Biochemist: The target is a DNA-binding response regulator from Pectobacteriaceae, possibly just one domain. Our antibody Fv sits against its helices and an adjoining loop.

Target: MHSEVPQNEIPTSGGPGLDSQVSDTEILGNIVEEIIQSGHSVSNKAIIAKLVHKIETEANAAFQEKYRSLLELVVYKTQDDFLI

Starting Fv: VH: QVQLVESGGGVVRPGRSLRLSCAASGFTFSSYDMNWVRQAPGKGLEWVAYISDDGSSKYYRDSVKGRFTISRDDSKNTLYLQMNSLRTEDTAVYYCARAAGGPQIRGYTLLILDVWGLGTTVTVSS VL: DIVMTQSPLSLSVTPGEPASISCRSSQSVQAFDLLNALDWYLQKPGHSPQLLIYLASRRASGVPDRFSGSGSGTEYTLKISRVEAEDVGVYYCMQSKQTPYTFGQGTKLEIK

Co-folded model of the target and the binder:
């Protein structure tokens, strides 16, 4: 049985394996924290904007896919706000 | 230094009105949603009202709806609570609080009250 | 309305010992089915409330690491690993998933 996160497939900058174990809840929480620290209201639009930026700038394919998955979830939960 | 200071509390008879003010300093007031939270003597905290950063959205707890009006004047860095038709159960310390986030038309809301004022006391008694 | 229920409502702790406060909600307070929209506030005697923990587990700026929060869905816990004299006050949980925003009844922490 393979683990969910094979070590040989994970790019590292601070240590092998640990960066790929970040949960979706932790990623969204970090985004909320970033918005708070920037001195702005947290809103679904602000979260979407942060996720788009992270997708555009993320080099690690596993993290980029996590950000896309979260973006889809947040957009689904807010789709009626925009009607587009 | 970030600070919120309430004023306008006092002792009034039932049926009368008061207007509370909350002066903000040390942060960009217009970037934040604002709230009023109250605490009756010897009791817990109770959320009262919310206003969005642009003033376009306002929400109230049911027991004050129609009697209380939250408003803001960003040119004066000031939050207001107009309290009409006051009742004895409105007796409390009133805090203003800065929030990151708040109610949305659809989706979820987050209300994280990261800065609180000093409080102003409202006593409604015969 | 989401009802928030804290237990215990009062506790007395010897300095240096741990404390644990629970908060239960009448329905899930998870935003996006992921974020625990549950915050903890401390009101020290004679003071305004202050934010301790947001999103169930994140410490606010300046909050010592002896404070930790955990939980999900409908059940949440605030822990103090070693209680100090400055920790005295009333602790409130609050759900911030939906209006009306609601607090627990409060838990009074005292030193014995």
């Amino acid at each position: 049985m393979h683990s969910e996160v094979p070590q040989n497939e994970i790019p590292t900058s601070g240590g092998p394996g640990l960066d790929s174990q970040v949960s979706d809840t932790e990623i969204l929480g970090n985004i909320v924290e970033e918005i708070i620290q920037s001195g702005h209201s947290v809103s679904n639009k602000a979260i979407i904007a942060k996720l788009v930026h992270k997708i555009e700038t993320e080099a690690n394919a596993a993290f980029q896919e996590k950000y896309r998955s979260l973006l889809e979830l947040v957009v689904y939960k807010t789709q009626d706000d925009f009607l587009i | 230094q970030v600070q919120l200071v309430e004023s306008g509390g006092g002792v009034v008879r039932p049926g009368r009105s008061l207007r509370l003010s909350c002066a903000a300093s040390g942060f960009t007031f217009s970037s934040y949603d604002m709230n009023w939270v109250r605490q009756a003597p010897g009791k817990g905290l109770e959320w009262v009202a919310y206003i969005s950063d642009d003033g376009s959205s306002k929400y109230y707890r049911d027991s004050v709806k129609g009697r209380f009006t939250i408003s803001r004047d960003d040119s004066k860095n000031t939050l207001y609570l107009q309290m009409n038709s006051l009742r004895t159960e409105d007796t409390a310390v009133y805090y203003c609080a800065r929030a990151a986030g708040g109610p949305q038309i659809r989706g979820y809301t987050l209300l994280i009250l990261d800065v609180w004022g000093l409080g102003t006391t409202v006593t409604v008694s015969s | 309305d989401i009802v928030m229920t804290q237990s215990p409502l009062s506790l007395s702790v010897t300095p240096g010992e741990p404390a644990s406060i629970s908060c239960r909600s009448s329905q899930s307070v998870q935003a996006f089915d992921l974020l625990n929209a549950l915050d903890w506030y401390l009101q020290k005697p004679g003071h305004s409330p202050q934010l301790l923990i947001y999103l169930a587990s994140r410490r606010a700026s300046g909050v010592p690491d002896r404070f930790s929060g955990s939980g999900s869905g409908t059940e949440y816990t605030l822990k103090i690993s070693r209680v100090e004299a400055e920790d005295v006050g009333v602790y409130y949980c609050m759900q911030s998933k939906q209006t009306p925003y609601t607090f627990g009844q409060g838990t009074k922490l005292e030193i014995k």

Structural biologist: All structures and effects here are predictions, with no binding measurements behind them. Numbering is sequential along each chain. HC and LC mark the binder's heavy and light chains; unprefixed residues are the target's.

Biochemist: HC Gln104 touches Ser43; LC Phe32 touches Asn44, Ile47, Val74 and Lys77. How should HC Q104Y/LC F32Y rank against the start?

Structural biologist: Level in predicted binding. HC Tyr104 reaches Asn44 and Asp81, and LC Tyr32 hydrogen-bonds to Asn44 but leaves Lys77, apparently an even trade. The start remains the parent sequence, our best so far.

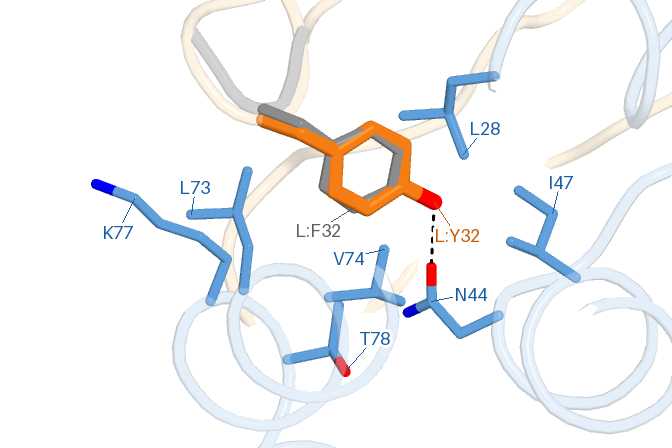
LC F32Y near Asn44, Ile47 and Val74, with the old side chain gray, the new orange and target residues blue. Only one of the repeated predictions is pictured each time, with dashes for its possible hydrogen bonds; the text counts only contacts that most of the models share.

Biochemist: HC Pro103 has no stable contact, and HC Arg106 grazes Asp80 and Asp81. Is HC P103L/R106G likely to strengthen binding?

Structural biologist: Yes, the predicted gain is large, and this becomes the parent sequence. The pose shifts: HC Leu103 meets Leu28 and Ile47, while HC Gly106 and HC Gly102 form backbone hydrogen bonds with Lys77 and Val42, respectively. Hydrophobic contact and a freer loop may both contribute.

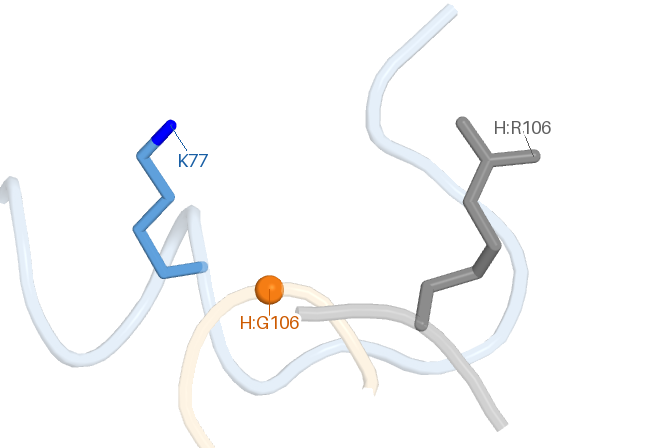
HC R106G beside Lys77, with the old binder overlaid on the new pose.

Biochemist: LC Leu34 contacts Leu28 and Leu73, and its backbone bonds to Thr25. Which binds more tightly, LC L34Y or the parent sequence?

Structural biologist: The parent sequence, as modelled. Tyrosine keeps those contacts and adds Asp24, but HC Ile105 loses Lys77, so the ring may crowd neighbouring loops.

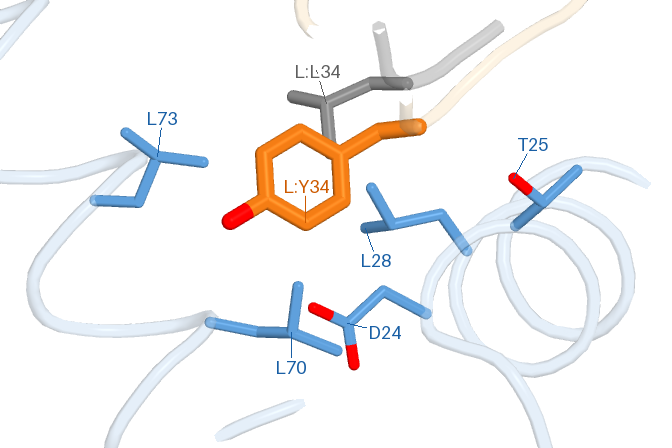
LC L34Y among Asp24, Thr25, Leu28 and Leu73.

Biochemist: HC Ala100 contacts Ile36 and Val42, LC Leu35 meets Leu28, and LC Leu55 meets Val32. Would HC A100V/LC L35A/LC L55G hurt?

Structural biologist: Yes, it's predicted to hurt badly. HC Val100 loses the Val42 backbone bond, and both shortened LC residues largely release their partners. Lost hydrophobic packing probably matters, though no edit is isolated.

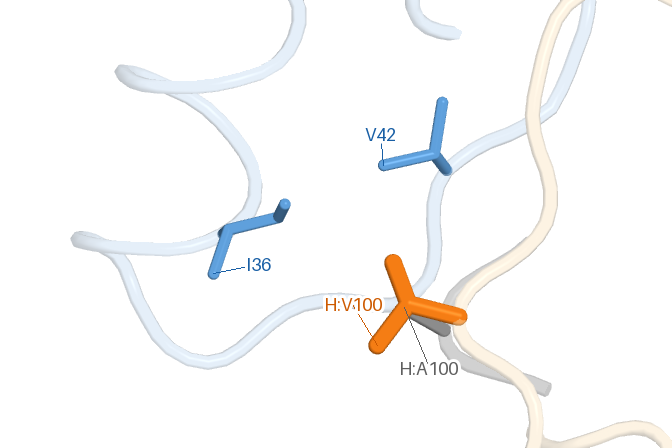
HC A100V beside Ile36 and Val42.

Biochemist: HC Ile105 rests against Lys77. Would HC I105W help or hurt?

Structural biologist: It should help, and it joins the parent sequence. Tryptophan keeps Lys77, reaches Leu28 and makes a backbone hydrogen bond to Asp81. Its broad ring plausibly covers more hydrophobic surface.

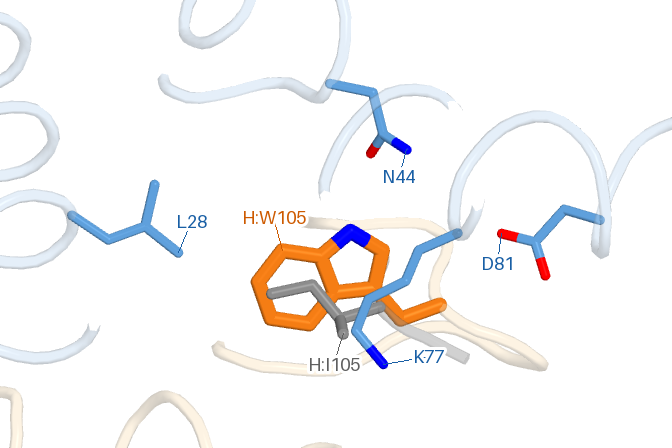
HC I105W among Leu28, Asn44, Lys77 and Asp81.

Biochemist: LC Asp33, initially salt-bridged to Lys77, now only brushes Thr25. Can LC D33A be considered beneficial?

Structural biologist: No, it's predicted to be detrimental. Alanine still brushes Thr25; HC Gln104 loses Asp81 while HC Trp105 gains a bond to Asn44. That doesn't clearly explain the decline.

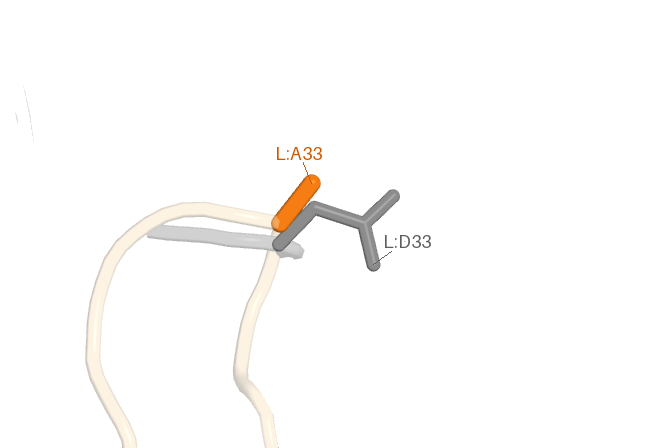
LC D33A, with no target residue near enough to show.

Biochemist: LC Leu34 bonds to Thr25 and touches Leu28, Leu73 and Lys77. Where does the pair LC D33A/L34G rank?

Structural biologist: Level with the parent sequence in the predictions, so it isn't kept. LC Ala33 takes over the Thr25 bond, and LC Phe32 picks up Leu28 and Leu73. Glycine seems to offset alanine's cost by letting the loop resettle.

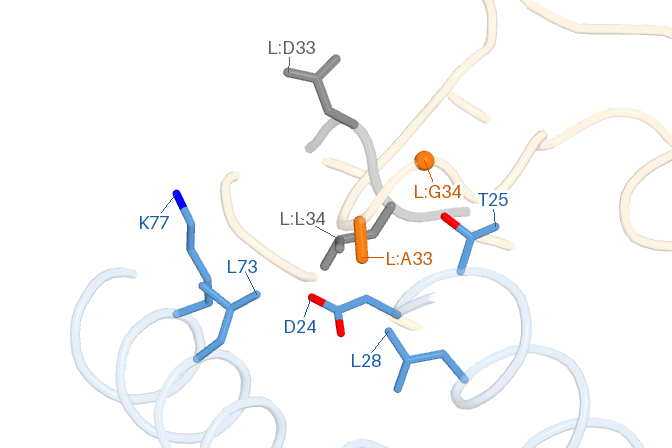
LC D33A/L34G near Thr25, Leu28 and Leu73.

Biochemist: HC Ile112 skims Val32 and Ile36, and LC Leu55 lies against Val32. Is HC I112M/LC L55Y likely to strengthen binding?

Structural biologist: No, it's expected to weaken it. Methionine contacts both residues and tyrosine retains Val32, but HC Trp105 loses its Asp81 bond. Perhaps this patch has little spare room.

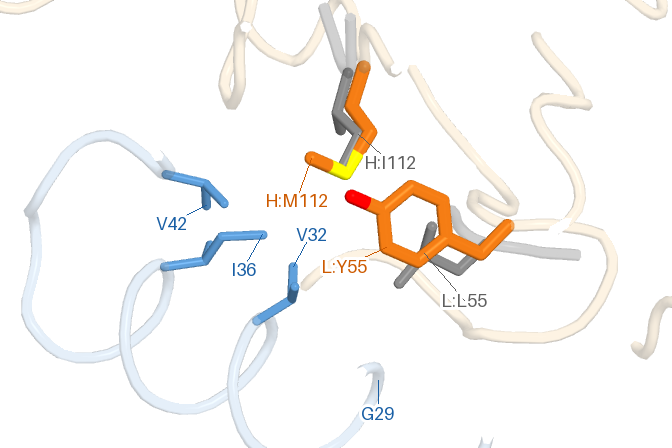
HC I112M/LC L55Y around Val32 and Ile36.

Biochemist: HC Gly102 bonds to Val42's backbone, while LC Asp33 and LC Leu34 sit by Thr25. Which binds more tightly, HC G102N/LC D33A/LC L34G or the parent sequence?

Structural biologist: The new design, by prediction, so all three edits carry forward. HC Asn102 keeps that bond and adds Ser43 contact, and HC Leu103 gains a Val42 backbone bond. Since the LC pair alone is neutral, asparagine probably supplies the gain by seating the loop.

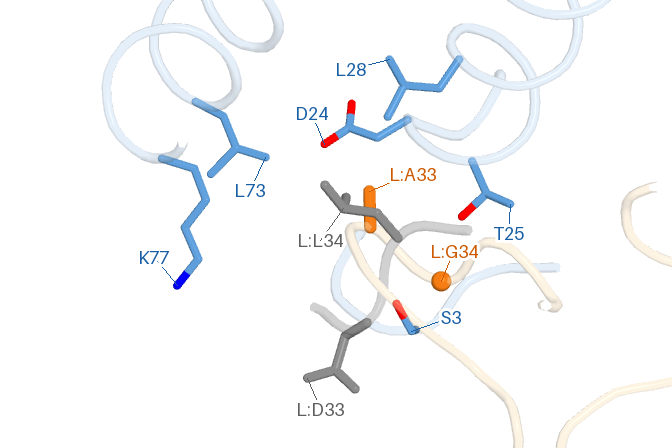
LC D33A/L34G beside Thr25, Leu28 and Lys77.

Biochemist: HC Tyr32 hydrogen-bonds to Ser41's backbone, HC Leu110 touches Val42, and LC Gln30 has no lasting partner. Would HC Y32L/HC L110P/LC Q30V hurt?

Structural biologist: Yes, the computed loss is large. HC Leu32 touches Ser41 without bonding, proline abandons Val42, and HC Leu103 loses its Val42 bond. Together they probably loosen the hold on the target's loop.

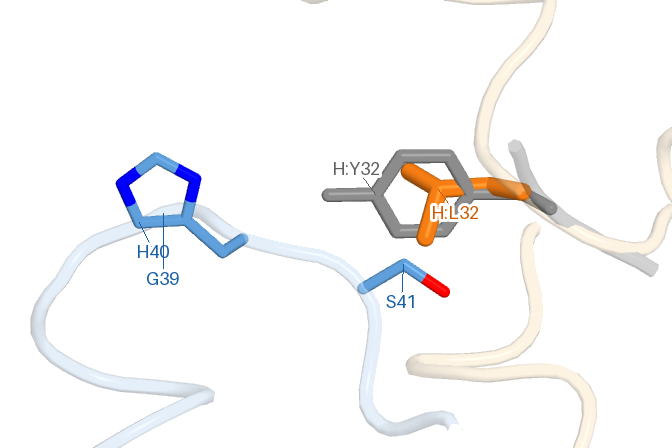
HC Y32L near Gly39, His40 and Ser41.

Biochemist: HC Leu103 contacts Val42, Ser43, Asn44 and Ile47; HC Gln104's backbone bonds to Asn44. Would HC L103I/Q104I help or hurt?

Structural biologist: Neither, as modelled. HC Ile103 only grazes Asn44, but HC Ile104 settles against Ser43 and Asn44, possibly compensating. The parent sequence stays.

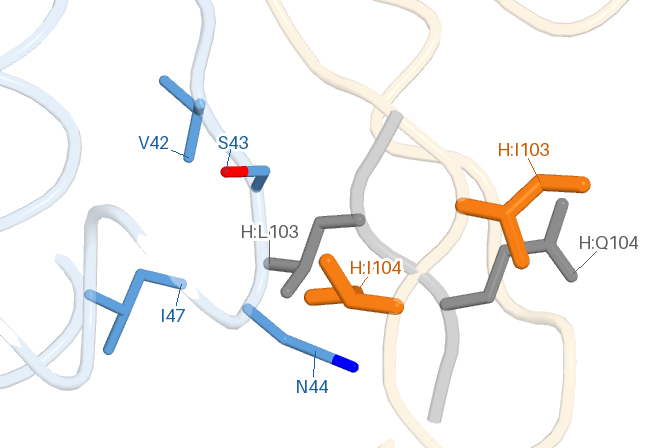
HC L103I/Q104I alongside Val42, Ser43, Asn44 and Ile47.

Biochemist: HC Ala100 holds Ile36 and Val42, and HC Gly101 skims Ser41 and Val42. LC Arg58 hydrogen-bonds to Glu26 and Asn30 and salt-bridges Glu33. Is HC A100H/HC G101I/LC R58S beneficial?

Structural biologist: No, it's predicted to be severely detrimental. No reliable pose emerges, so added bulk and lost charge pairing are only possible causes.

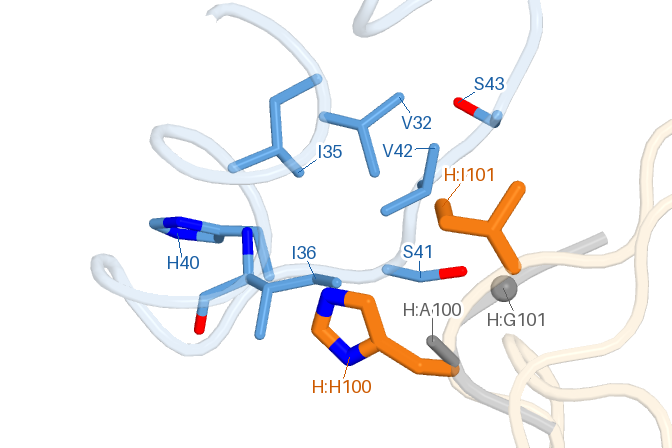
HC A100H/G101I overlaid on the parent sequence's pose, near Ile36, Ser41 and Val42.

Biochemist: How does HC A100S rank, changing only that alanine beside Ile36 and Val42?

Structural biologist: Below the parent sequence in predicted binding. Serine keeps both contacts, but HC Asn102 loses Ser43 and HC Leu103 its Val42 bond. A hydroxyl may suit this snug, nonpolar spot poorly.

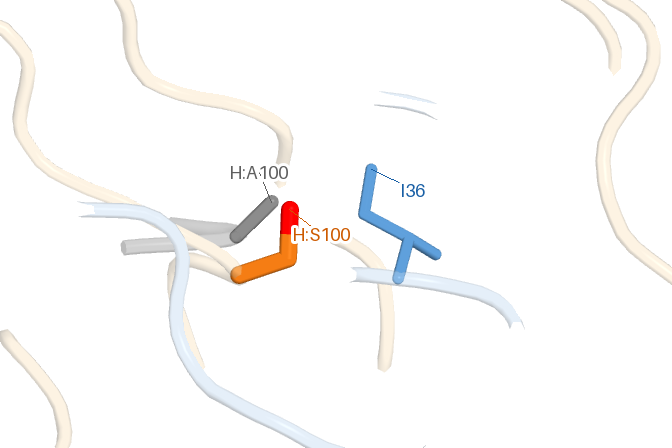
HC A100S beside Ile36.

Biochemist: HC Leu103 spans Val42 to Asn44, plus Ile47. Is HC L103I alone likely to strengthen binding?

Structural biologist: No, it's predicted neutral and isn't kept. Isoleucine covers the same residues, though HC Gly106 loses its Asp81 bond. Either hydrophobic shape apparently serves.

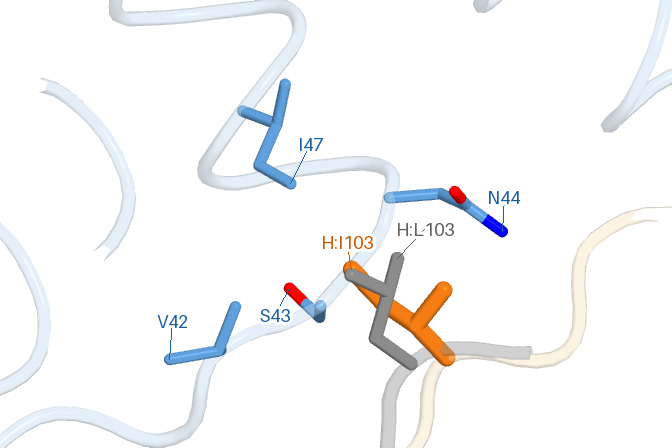
HC L103I among Val42, Ser43, Asn44 and Ile47.

Biochemist: HC Gly101 hardly reaches Ser41 and Val42. Which binds more tightly, HC G101N or the parent sequence?

Structural biologist: The parent sequence is expected to. Asparagine gains Val42 contact, but HC Leu103 loses its backbone bond there, suggesting that the side chain displaces the loop.

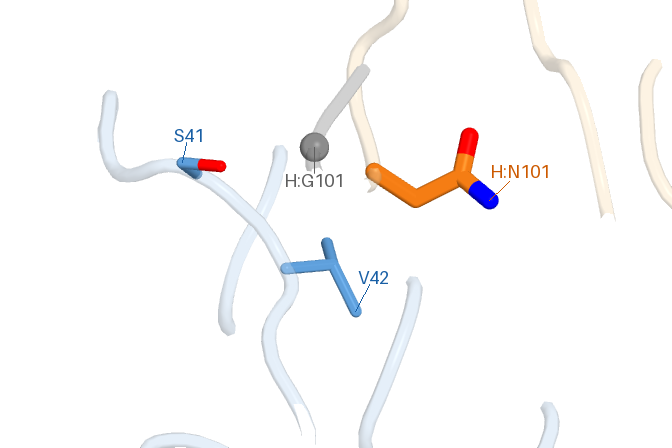
HC G101N beside Ser41 and Val42.

Biochemist: HC Asn102 contacts Val42 and Ser43; HC Trp105 meets Leu28, Val74 and Asn44; HC Gly106 bonds to Asp81. Would HC N102D/W105V/G106L hurt?

Structural biologist: Yes, it's predicted to hurt. Aspartate keeps only the Val42 bond, valine scarcely reaches the target, and leucine trades Asp81 for Lys77. Losing the ring may matter, but these edits can't be separated.

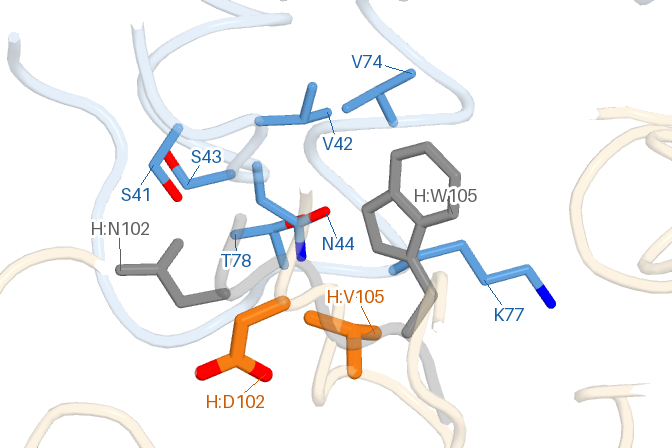
HC N102D/W105V near Val42, Ser43, Asn44 and Val74.

Biochemist: Which design is best overall?

Structural biologist: HC G102N/P103L/I105W/R106G with LC D33A/L34G, predicted to bind far better than the start, with a confidently modelled interface.

Its sequence: VH: QVQLVESGGGVVRPGRSLRLSCAASGFTFSSYDMNWVRQAPGKGLEWVAYISDDGSSKYYRDSVKGRFTISRDDSKNTLYLQMNSLRTEDTAVYYCARAAGNLQWGGYTLLILDVWGLGTTVTVSS VL: DIVMTQSPLSLSVTPGEPASISCRSSQSVQAFAGLNALDWYLQKPGHSPQLLIYLASRRASGVPDRFSGSGSGTEYTLKISRVEAEDVGVYYCMQSKQTPYTFGQGTKLEIK

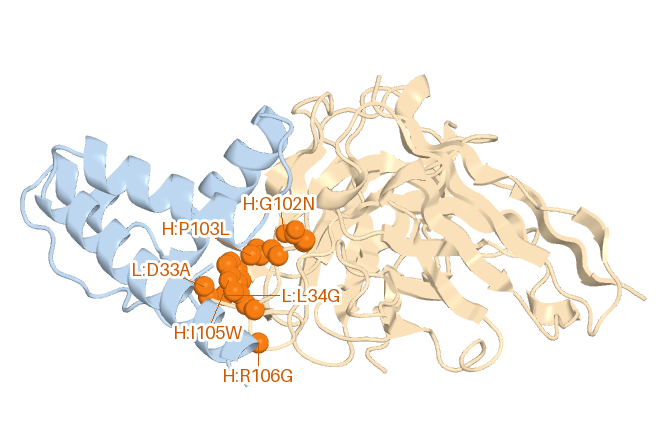
The final complex, with the target pale blue, the binder pale orange and side chains differing from the start as orange spheres.

Biochemist: What does this target want from a binder?

Structural biologist: The predictions favor an HC loop whose backbone bonds to Val42, Asn44 and Asp81. That goes with small HC Ala100 and HC Gly101, asparagine at HC 102, leucine or isoleucine at HC 103, tryptophan at HC 105 against Leu28 and Val74, and glycine at HC 106.

On the less direct evidence of combined edits, they favor keeping HC Tyr32 for Ser41, LC Arg58 for Glu33, an aromatic at LC 32, and leucines at HC 110, LC 35 and LC 55. They disfavor bulk or polarity at HC 100 and 101, tyrosine at LC 34, and alanine at LC 33 without the neighbouring glycine.